A histidine sits in a loop of the target, with a tryptophan beside it and an aspartate two places along, offering a binder both a ring to lean on and a hydrogen-bonding partner. The target is HisA1 from Ruegeria sp., in full 1-(5-phosphoribosyl)-5-[(5-phosphoribosylamino)methylideneamino] imidazole-4-carboxamide isomerase 1, and the binder is a 119-residue nanobody. All structures and binding outcomes here are computed predictions, not measurements.

Target sequence: MMIYPTMELLDGRCVTLDKGNLDAPMIWHVDPVETAKGFAEAGAEWMHLTDFNALQGDSSNQDLVEELIRTAGLPIQLGGGIRSREQAEFWIEKGVGRVVIGTMAAYDPAAVAELAKYYPDQVVLAVDVWQGQVMTEGWRKSGAWTPEAFVKAFGNAPFAGILVTDIDSDMSDLDAQLGLISGLAEQAHSPVIASGVVRSKDDISRLKYLPNISGALVGRALFNKTITLEEAMETAQPNPEPVAEFL

Starting nanobody: EVQLVESGGGLVQPGGSLTLSCAASGFTVSSNYLAWYRQAPGKKRELVAGIVNGGSMLYRDSVRGRFTISRDNAKNSVYLQMNSLRAEDTAVYYCVTYAEEGEKGFDYWGQGTLVTVSS

Modelled complex:
């Protein structure tokens, strides 16, 4: 299972939001560029980047995101404010590894399915879930979709991944969260990436044994130092296959 | 203690220029997040320009190419050069840093300096 160290930007600072609340971010006293380079140095193969200014239609982070793409030393999957084919193509031309698309996908599934076909391995579908409903517009709007119907609407579209986020941050019911993610992974035709469920090594251990889960985002737990990136990646490695006893 | 003192605000005509200054004490400008925010009457505070910890710069689209953020490490100060000023640039401008107090980090705000762009 792949670990995606996750960075979230607000006004040029690394942040963690509680249930998407932009009015009271937890701000981390770190440099975004040096932090991303640290992900590459630790041996991460990908990072995930969310631009919360762009989610609000504010391009203030654009030069910083372009710098991260050029200098981090690993491929980036970028989410936030990608609402058209032109915006997706802009970031692909800047050298982003993947674009993460949620709101546009909820409003125009056919256009996003075509984009995934045109840019193989470069489009990630975002499925942000609150209380059984797909959320849009930076988790501010409940859509008309259940998660299952939303994923099904894309048929066999060749997404690089399907990023499933459980926005309901009351993590006291991890079994329900894993049930949702596992259920979507069973019906999906693309790899599923879990988001919003990793707080410790134990969560990684449970995820890696679920069928069809290709990766997990790890954000808050890295910044608050609950887990190191090296520990997360080591824990995410599959166990060796059983040794044949008669040989 | 962290302190930020803005100066250089005033009345200026459209198309004019103004330089804001922010004198910092209690921390070093070379190693910290520093930004200019503004608040117009009846509006939320918004980022104008910033320097992140590693020196990368941020600009709001409406000021990009007209405003320049810079710092002077010897004077422990941050500046905002504002050129081609417009009526919509009228606001109270705040200098902001992020600094740790104990084990938690906080944004620290100056008192602000008023910029009025009017003919």

Residues are numbered sequentially along each chain, not by an antibody scheme. Every swap is in the binder, and each candidate is built on the running best, initially the starting nanobody.

Q: In CDR2, Val52 rests on target Gly12 and Asn53 on target Asp31. How should a candidate with Val52 to Asn and Asn53 to Leu rank against the running best?

A: Far below it in predicted binding, with no reliable placement on the target. Leucine may be a poor neighbour for a charged aspartate, but neither swap is tested alone.

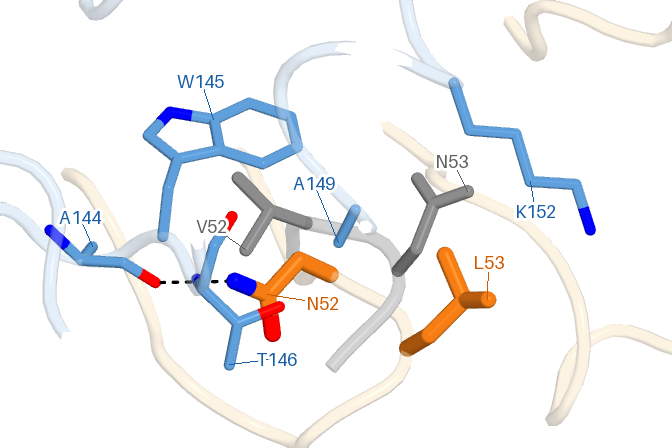
Val52 to Asn and Asn53 to Leu, with the old binder overlaid on the new pose, showing old side chains in gray, new ones in orange and target residues, including Trp145 and Lys152, in blue. Here and below, any dashes link polar atoms that lie close in one sampled model; the text goes by what most predictions agree on, which may be fewer bonds.

Q: Tyr33 in CDR1 hydrogen-bonds to the backbone of target Asp11 and lies against target Arg13. What happens to affinity with Tyr33 to Asp, plus Val52 to Ser beside target Gly12?

A: Predicted affinity falls steeply, and the binding position becomes uncertain. Losing the ring and bringing a negative charge near target Asp11 could both contribute.

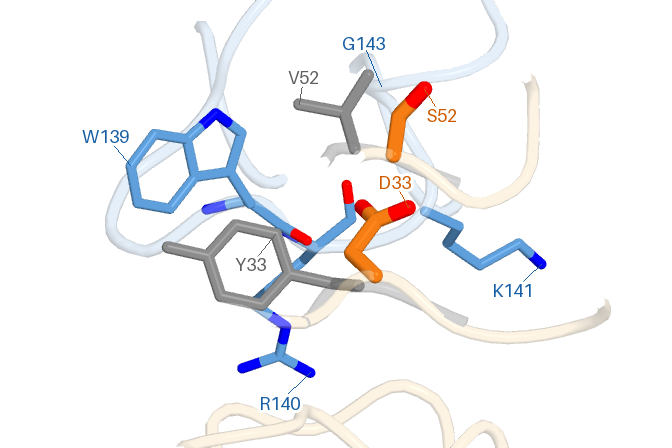
Tyr33 to Asp and Val52 to Ser, with the old binder overlaid on the new pose and target Trp139, Arg140 and Lys141 drawn.

Q: Val52 touches target Gly12, while Ala99 in CDR3 has no steady partner. Are Val52 to Thr and Ala99 to Thr likely to strengthen binding?

A: Yes, binding is predicted to improve, and both swaps carry forward. Thr52 hydrogen-bonds to target Asp31 and rests on target Pro32, while Thr99 only grazes target His29. Binder Leu58 also reaches target Ser60. Threonine keeps valine's branched shape and adds a hydroxyl suited to a carboxylate, a plausible reason for the gain, though the two swaps cannot be separated.

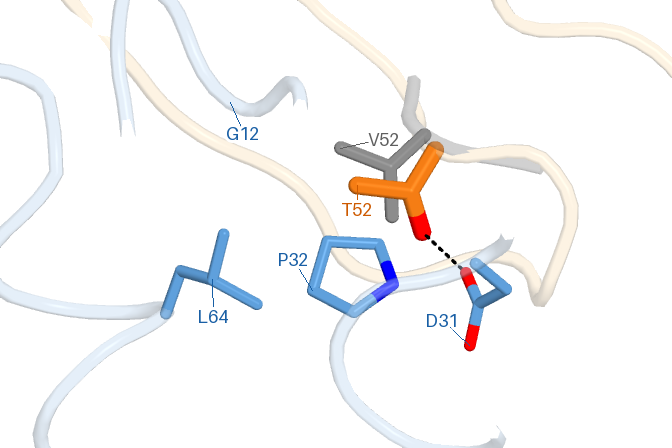
Val52 to Thr, with target Gly12, Asp31, Pro32 and Leu64.

Q: Asn53 lies against target Asp31, and Met57 in CDR2 brushes target Asp63. Glu100 in CDR3 leans on target His29 and hydrogen-bonds to its backbone. Where should Asn53 to Gln, Met57 to Thr and Glu100 to Gln together rank?

A: Above the running best in predicted binding, so all three are kept. Gln53 and Thr57 have the same partners as before, and Gln100 stays against target His29, bonding to it through its own backbone. Binder Tyr33 now also rests on target Asp11 and Gly12, and binder Tyr98 hydrogen-bonds to target Arg13. Shedding a negative charge may help at a site rich in acidic residues.

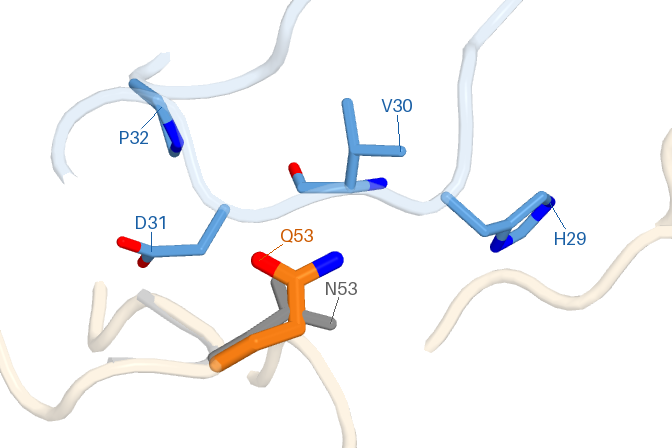
Asn53 to Gln, with target His29, Val30, Asp31 and Pro32.

Q: Thr57 skims target Asp63, and Tyr59, also in CDR2, lightly touches target Ser59, Ser60 and Asp63. What happens to affinity with Thr57 to Met and Tyr59 to Arg?

A: Computed affinity drops sharply, and no dependable complex emerges. Earlier designs accommodate Met57, which casts suspicion on the arginine, but such faint contacts do not explain so large a loss.

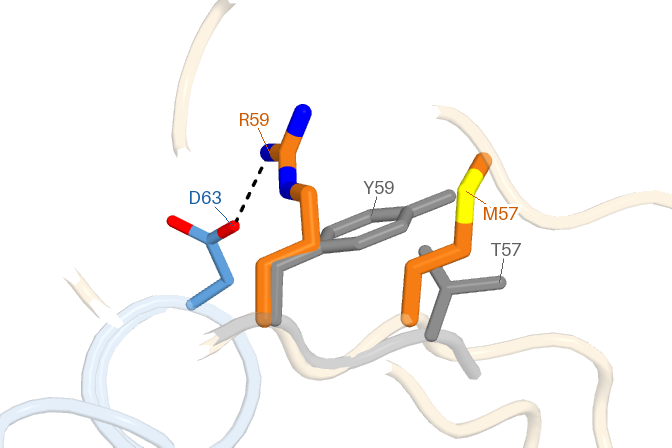
Tyr59 to Arg and Thr57 to Met, with target Asp63.

Q: Lys104 in CDR3 makes no lasting contact with the target. Is Lys104 to Arg likely to strengthen binding?

A: No, it is predicted to weaken binding greatly, leaving the nanobody's placement unresolved. The charge is unchanged, and the contacts offer no explanation. Even a conservative swap in a binding loop can be costly.

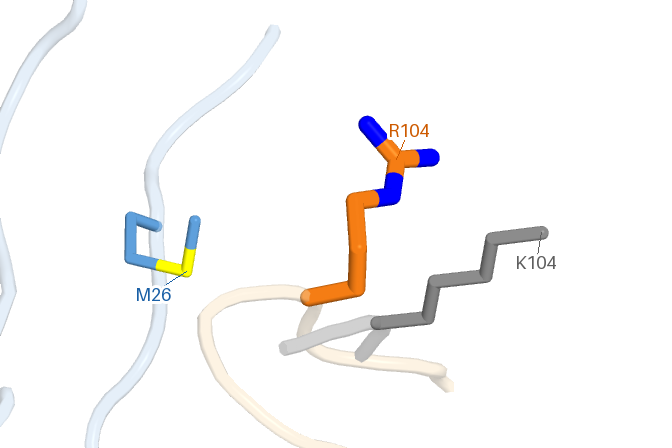
Lys104 to Arg, with target Met26.

Q: Gln53 touches target Asp31, and Leu58 in CDR2 covers target Asp11, Gly12 and Ser60. How should Gln53 to Tyr with Leu58 to Ala rank?

A: Far below the running best in modelled binding. Tyr53 lies along target His29, Val30 and Asp31, hydrogen-bonding to that histidine and to the backbone of target Trp28. Binder Tyr59 gains backbone bonds to target Ser60. However, Ala58 scarcely reaches the target, binder Tyr33 loses its packing on target Asp11 and Gly12, and binder Gln100 no longer leans on target His29. The lost packing may outweigh the new bonds.

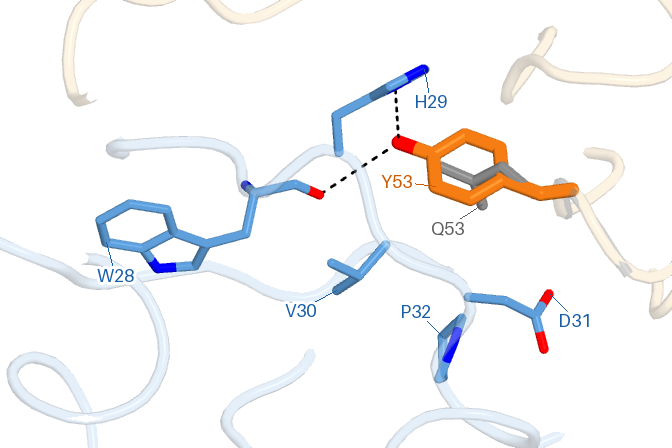
Gln53 to Tyr, with target Trp28 through Pro32.

Q: Leu58 spans target Asp11, Gly12 and Ser60, and the backbone of Thr99 hydrogen-bonds to target His29 in the running best. What happens to affinity with Leu58 to Thr and Thr99 to His?

A: Predicted affinity probably falls. Thr58 touches target Leu64, and His99 finds no steady partner. Binder Tyr98 gains contact with target Trp28 but gives up its bond to target Arg13, while binder Tyr33 and Gln100 lose packing on target Asp11 and His29 respectively. A looser fit on both target loops could be responsible.

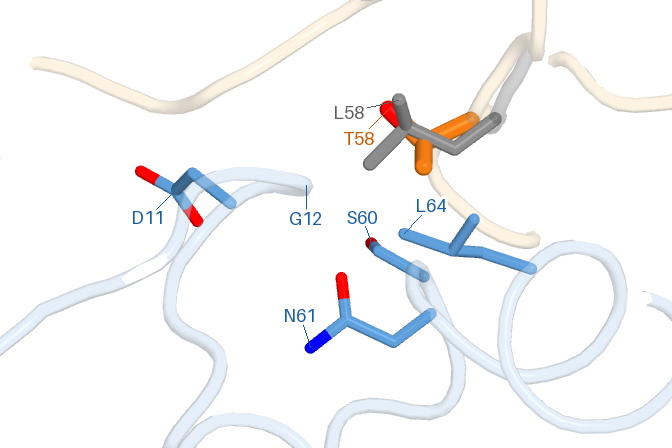
Leu58 to Thr, with target Asp11, Gly12, Ser60, Asn61 and Leu64.

Q: Leu58 has those same partners, target Asp11, Gly12 and Ser60, while Gly105 in CDR3 has no steady one. Are Leu58 to Val and Gly105 to Thr likely to strengthen binding?

A: Yes, stronger binding is predicted, and this candidate becomes the running best. Val58 fits against target Gly12, Ser60 and Leu64. Thr105 rests on target Ile27 and hydrogen-bonds to its backbone, although binder Tyr33 loses its packing on target Asp11. The gain may come from the nonpolar contact with the helix at Leu64, the new hold on the strand at Ile27, or both.

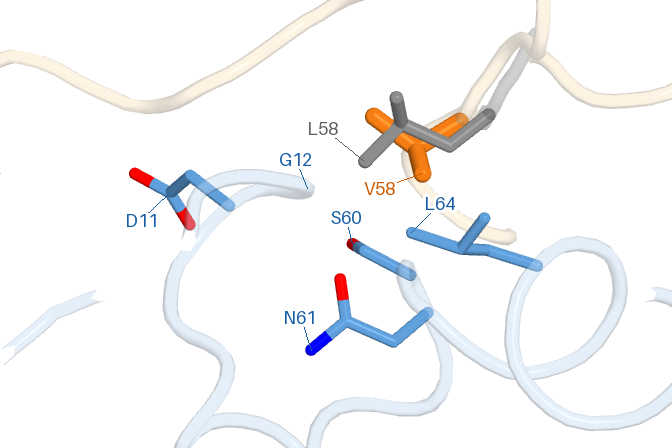
Leu58 to Val, with target Asp11, Gly12, Ser60, Asn61 and Leu64.

Q: Ser56 in CDR2 hydrogen-bonds to target Glu67, and Val58 sits against target Gly12, Ser60 and Leu64. Where should Ser56 to Gly with Val58 to Leu rank?

A: Far below the running best in predicted binding, without a trustworthy pose. Glycine has no hydroxyl for the glutamate and may loosen the loop. Since Leu58 serves in earlier designs, its return seems unlikely to be the whole cause.

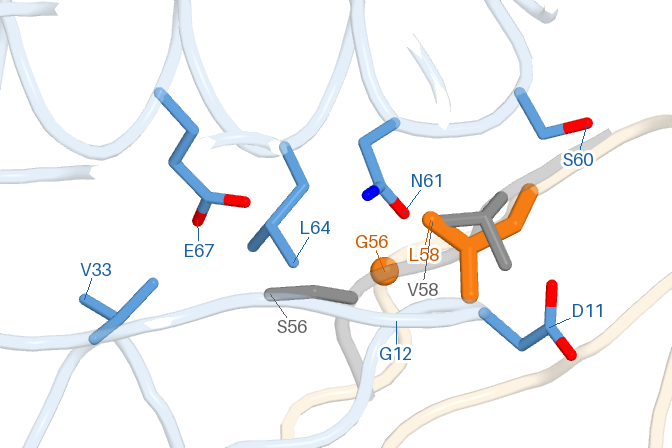
Val58 to Leu and Ser56 to Gly, with target residues including Gly12, Ser60, Leu64 and Glu67.

Q: Gln100 lies across target Met26, Trp28 and His29 and bonds to the histidine's backbone. What happens to affinity with Gln100 to Lys, plus Val58 to Leu beside target Gly12, Ser60 and Leu64?

A: Expected affinity falls a long way, and the nanobody cannot be placed with confidence. Lysine may fit poorly where a neutral amide lies against sulfur and aromatic rings, though the leucine could share the blame.

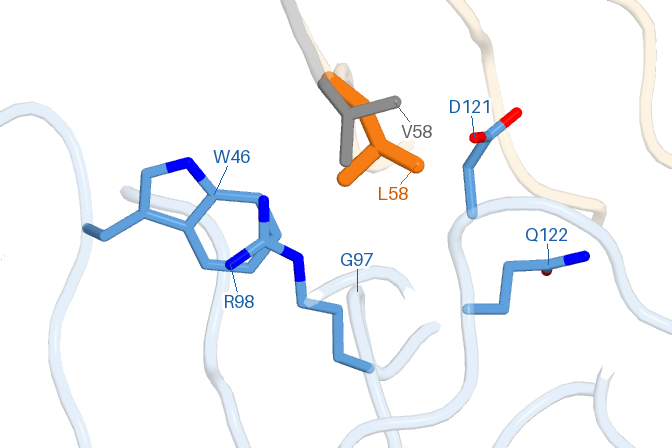
Val58 to Leu, with the old binder overlaid on the new pose and target Trp46, Arg98 and Asp121 among the residues drawn.

Q: Ser56 bonds to target Glu67, Tyr59 grazes target Ser60, and Gln100 contacts target Met26, Trp28 and His29. Are Ser56 to Asn, Tyr59 to Asn and Gln100 to Ile likely to strengthen binding?

A: No, they are predicted to weaken it slightly. Asn56 trades the glutamate bond for contact with target Leu64. Ile100 still touches target Met26 and His29 but lacks the tryptophan contact and the hydrogen bond, and binder Glu103 loses packing on target Asn224. A new backbone-to-backbone bond between Asn59 and target Ser60 may partly compensate.

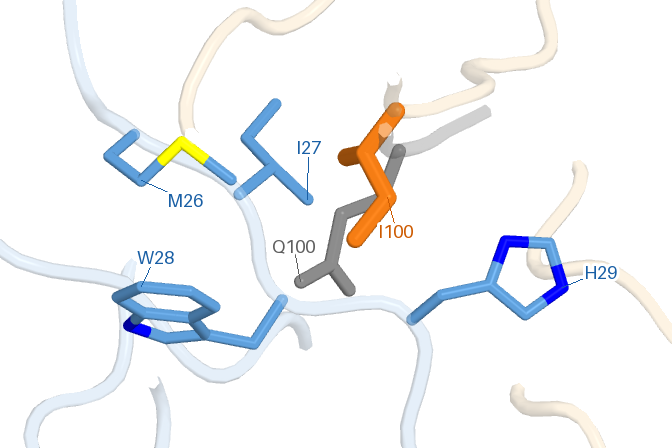
Gln100 to Ile, with target Met26, Ile27, Trp28 and His29.

Q: Gln53 now bonds to the backbone of target Val30 and touches target Asp31, while Val58 meets target Gly12, Ser60 and Leu64. How should Gln53 to Tyr with Val58 to Asn rank?

A: Far below the running best in computed binding. Tyr53 hydrogen-bonds to the target backbone at His29 and Asp31, and Asn58 does so at Asp11. Yet valine's packing is gone, binder Tyr33 leaves target Gly12, and binder Tyr98 loses its bond to target Arg13. Both candidates with Tyr53 also lose packing at position 58, so either the bulky ring or that loss could be at fault.

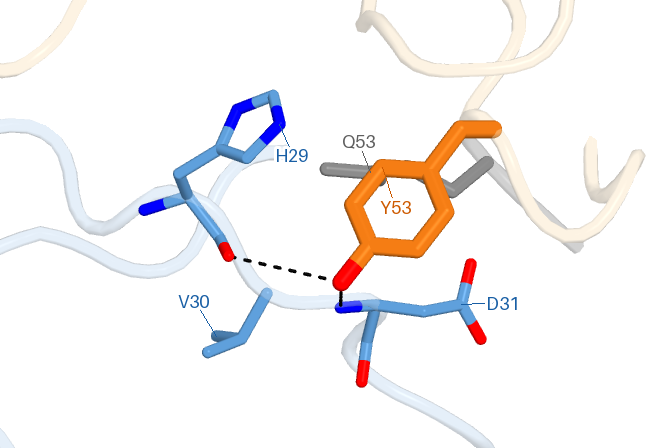
Gln53 to Tyr, with target His29, Val30 and Asp31.

Q: Ser56 hydrogen-bonds to target Glu67, and Tyr59 just reaches target Ser60. What happens to affinity with Ser56 to His and Tyr59 to Asn?

A: Predicted affinity holds about steady, and the running best stays. His56 rests against target Val33 and Glu67, Asn59 pairs backbones with target Ser60, and binder Tyr33 regains packing on target Asp11. These contacts may roughly repay the lost serine bond.

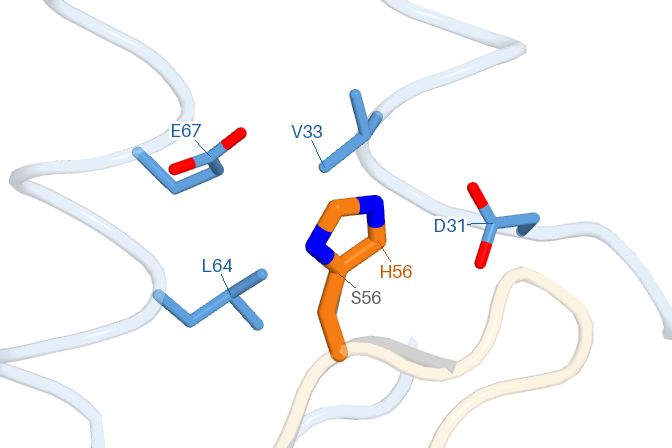
Ser56 to His, with target Asp31, Val33, Leu64 and Glu67.

The best design overall carries Val52 to Thr, Asn53 to Gln, Met57 to Thr, Leu58 to Val, Ala99 to Thr, Glu100 to Gln and Gly105 to Thr. It is predicted to bind far better than the start, with a confidently modelled interface.

Final nanobody: EVQLVESGGGLVQPGGSLTLSCAASGFTVSSNYLAWYRQAPGKKRELVAGITQGGSTVYRDSVRGRFTISRDNAKNSVYLQMNSLRAEDTAVYYCVTYTQEGEKTFDYWGQGTLVTVSS

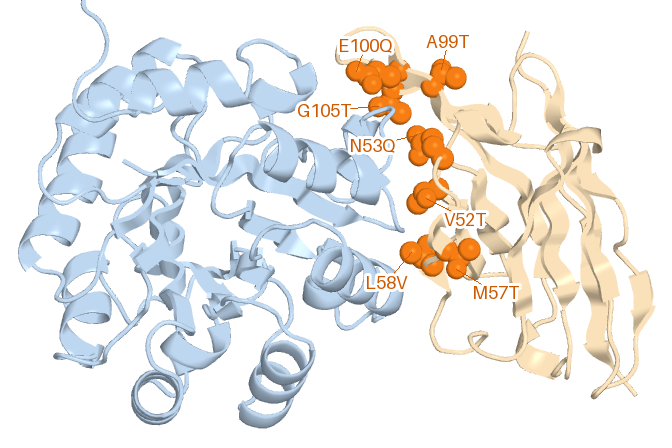
The whole final complex, with the target in pale blue, the binder in pale orange and side chains that differ from the start as orange spheres.

The predictions favor neutral polar side chains in CDR2 facing the target's acids: Thr52 and Gln53 at target Asp31, and Ser56 at target Glu67, where histidine does about as well when paired with binder Asn59. Binder position 58 appears to prefer a compact, branched, nonpolar side chain against target Gly12, Ser60 and Leu64. In CDR3, the favored design lays uncharged Gln100 and Thr105 along target Met26 through His29, combining packing with bonds to the backbone. It also keeps binder Tyr33, Tyr37 and Tyr98 around target Asp11 and Arg13, with salt bridges from binder Arg64 to target Asp63 and binder Glu103 to target Arg220.

The predictions disfavor binder Arg104, the only swap tested alone. On evidence from combined swaps, they also argue against new charges at binder positions 33, 59 and 100, leucine or tyrosine at 53, glycine at 56, and alanine or a polar side chain at 58. Added hydrogen bonds tend to be favored when the surrounding packing largely survives.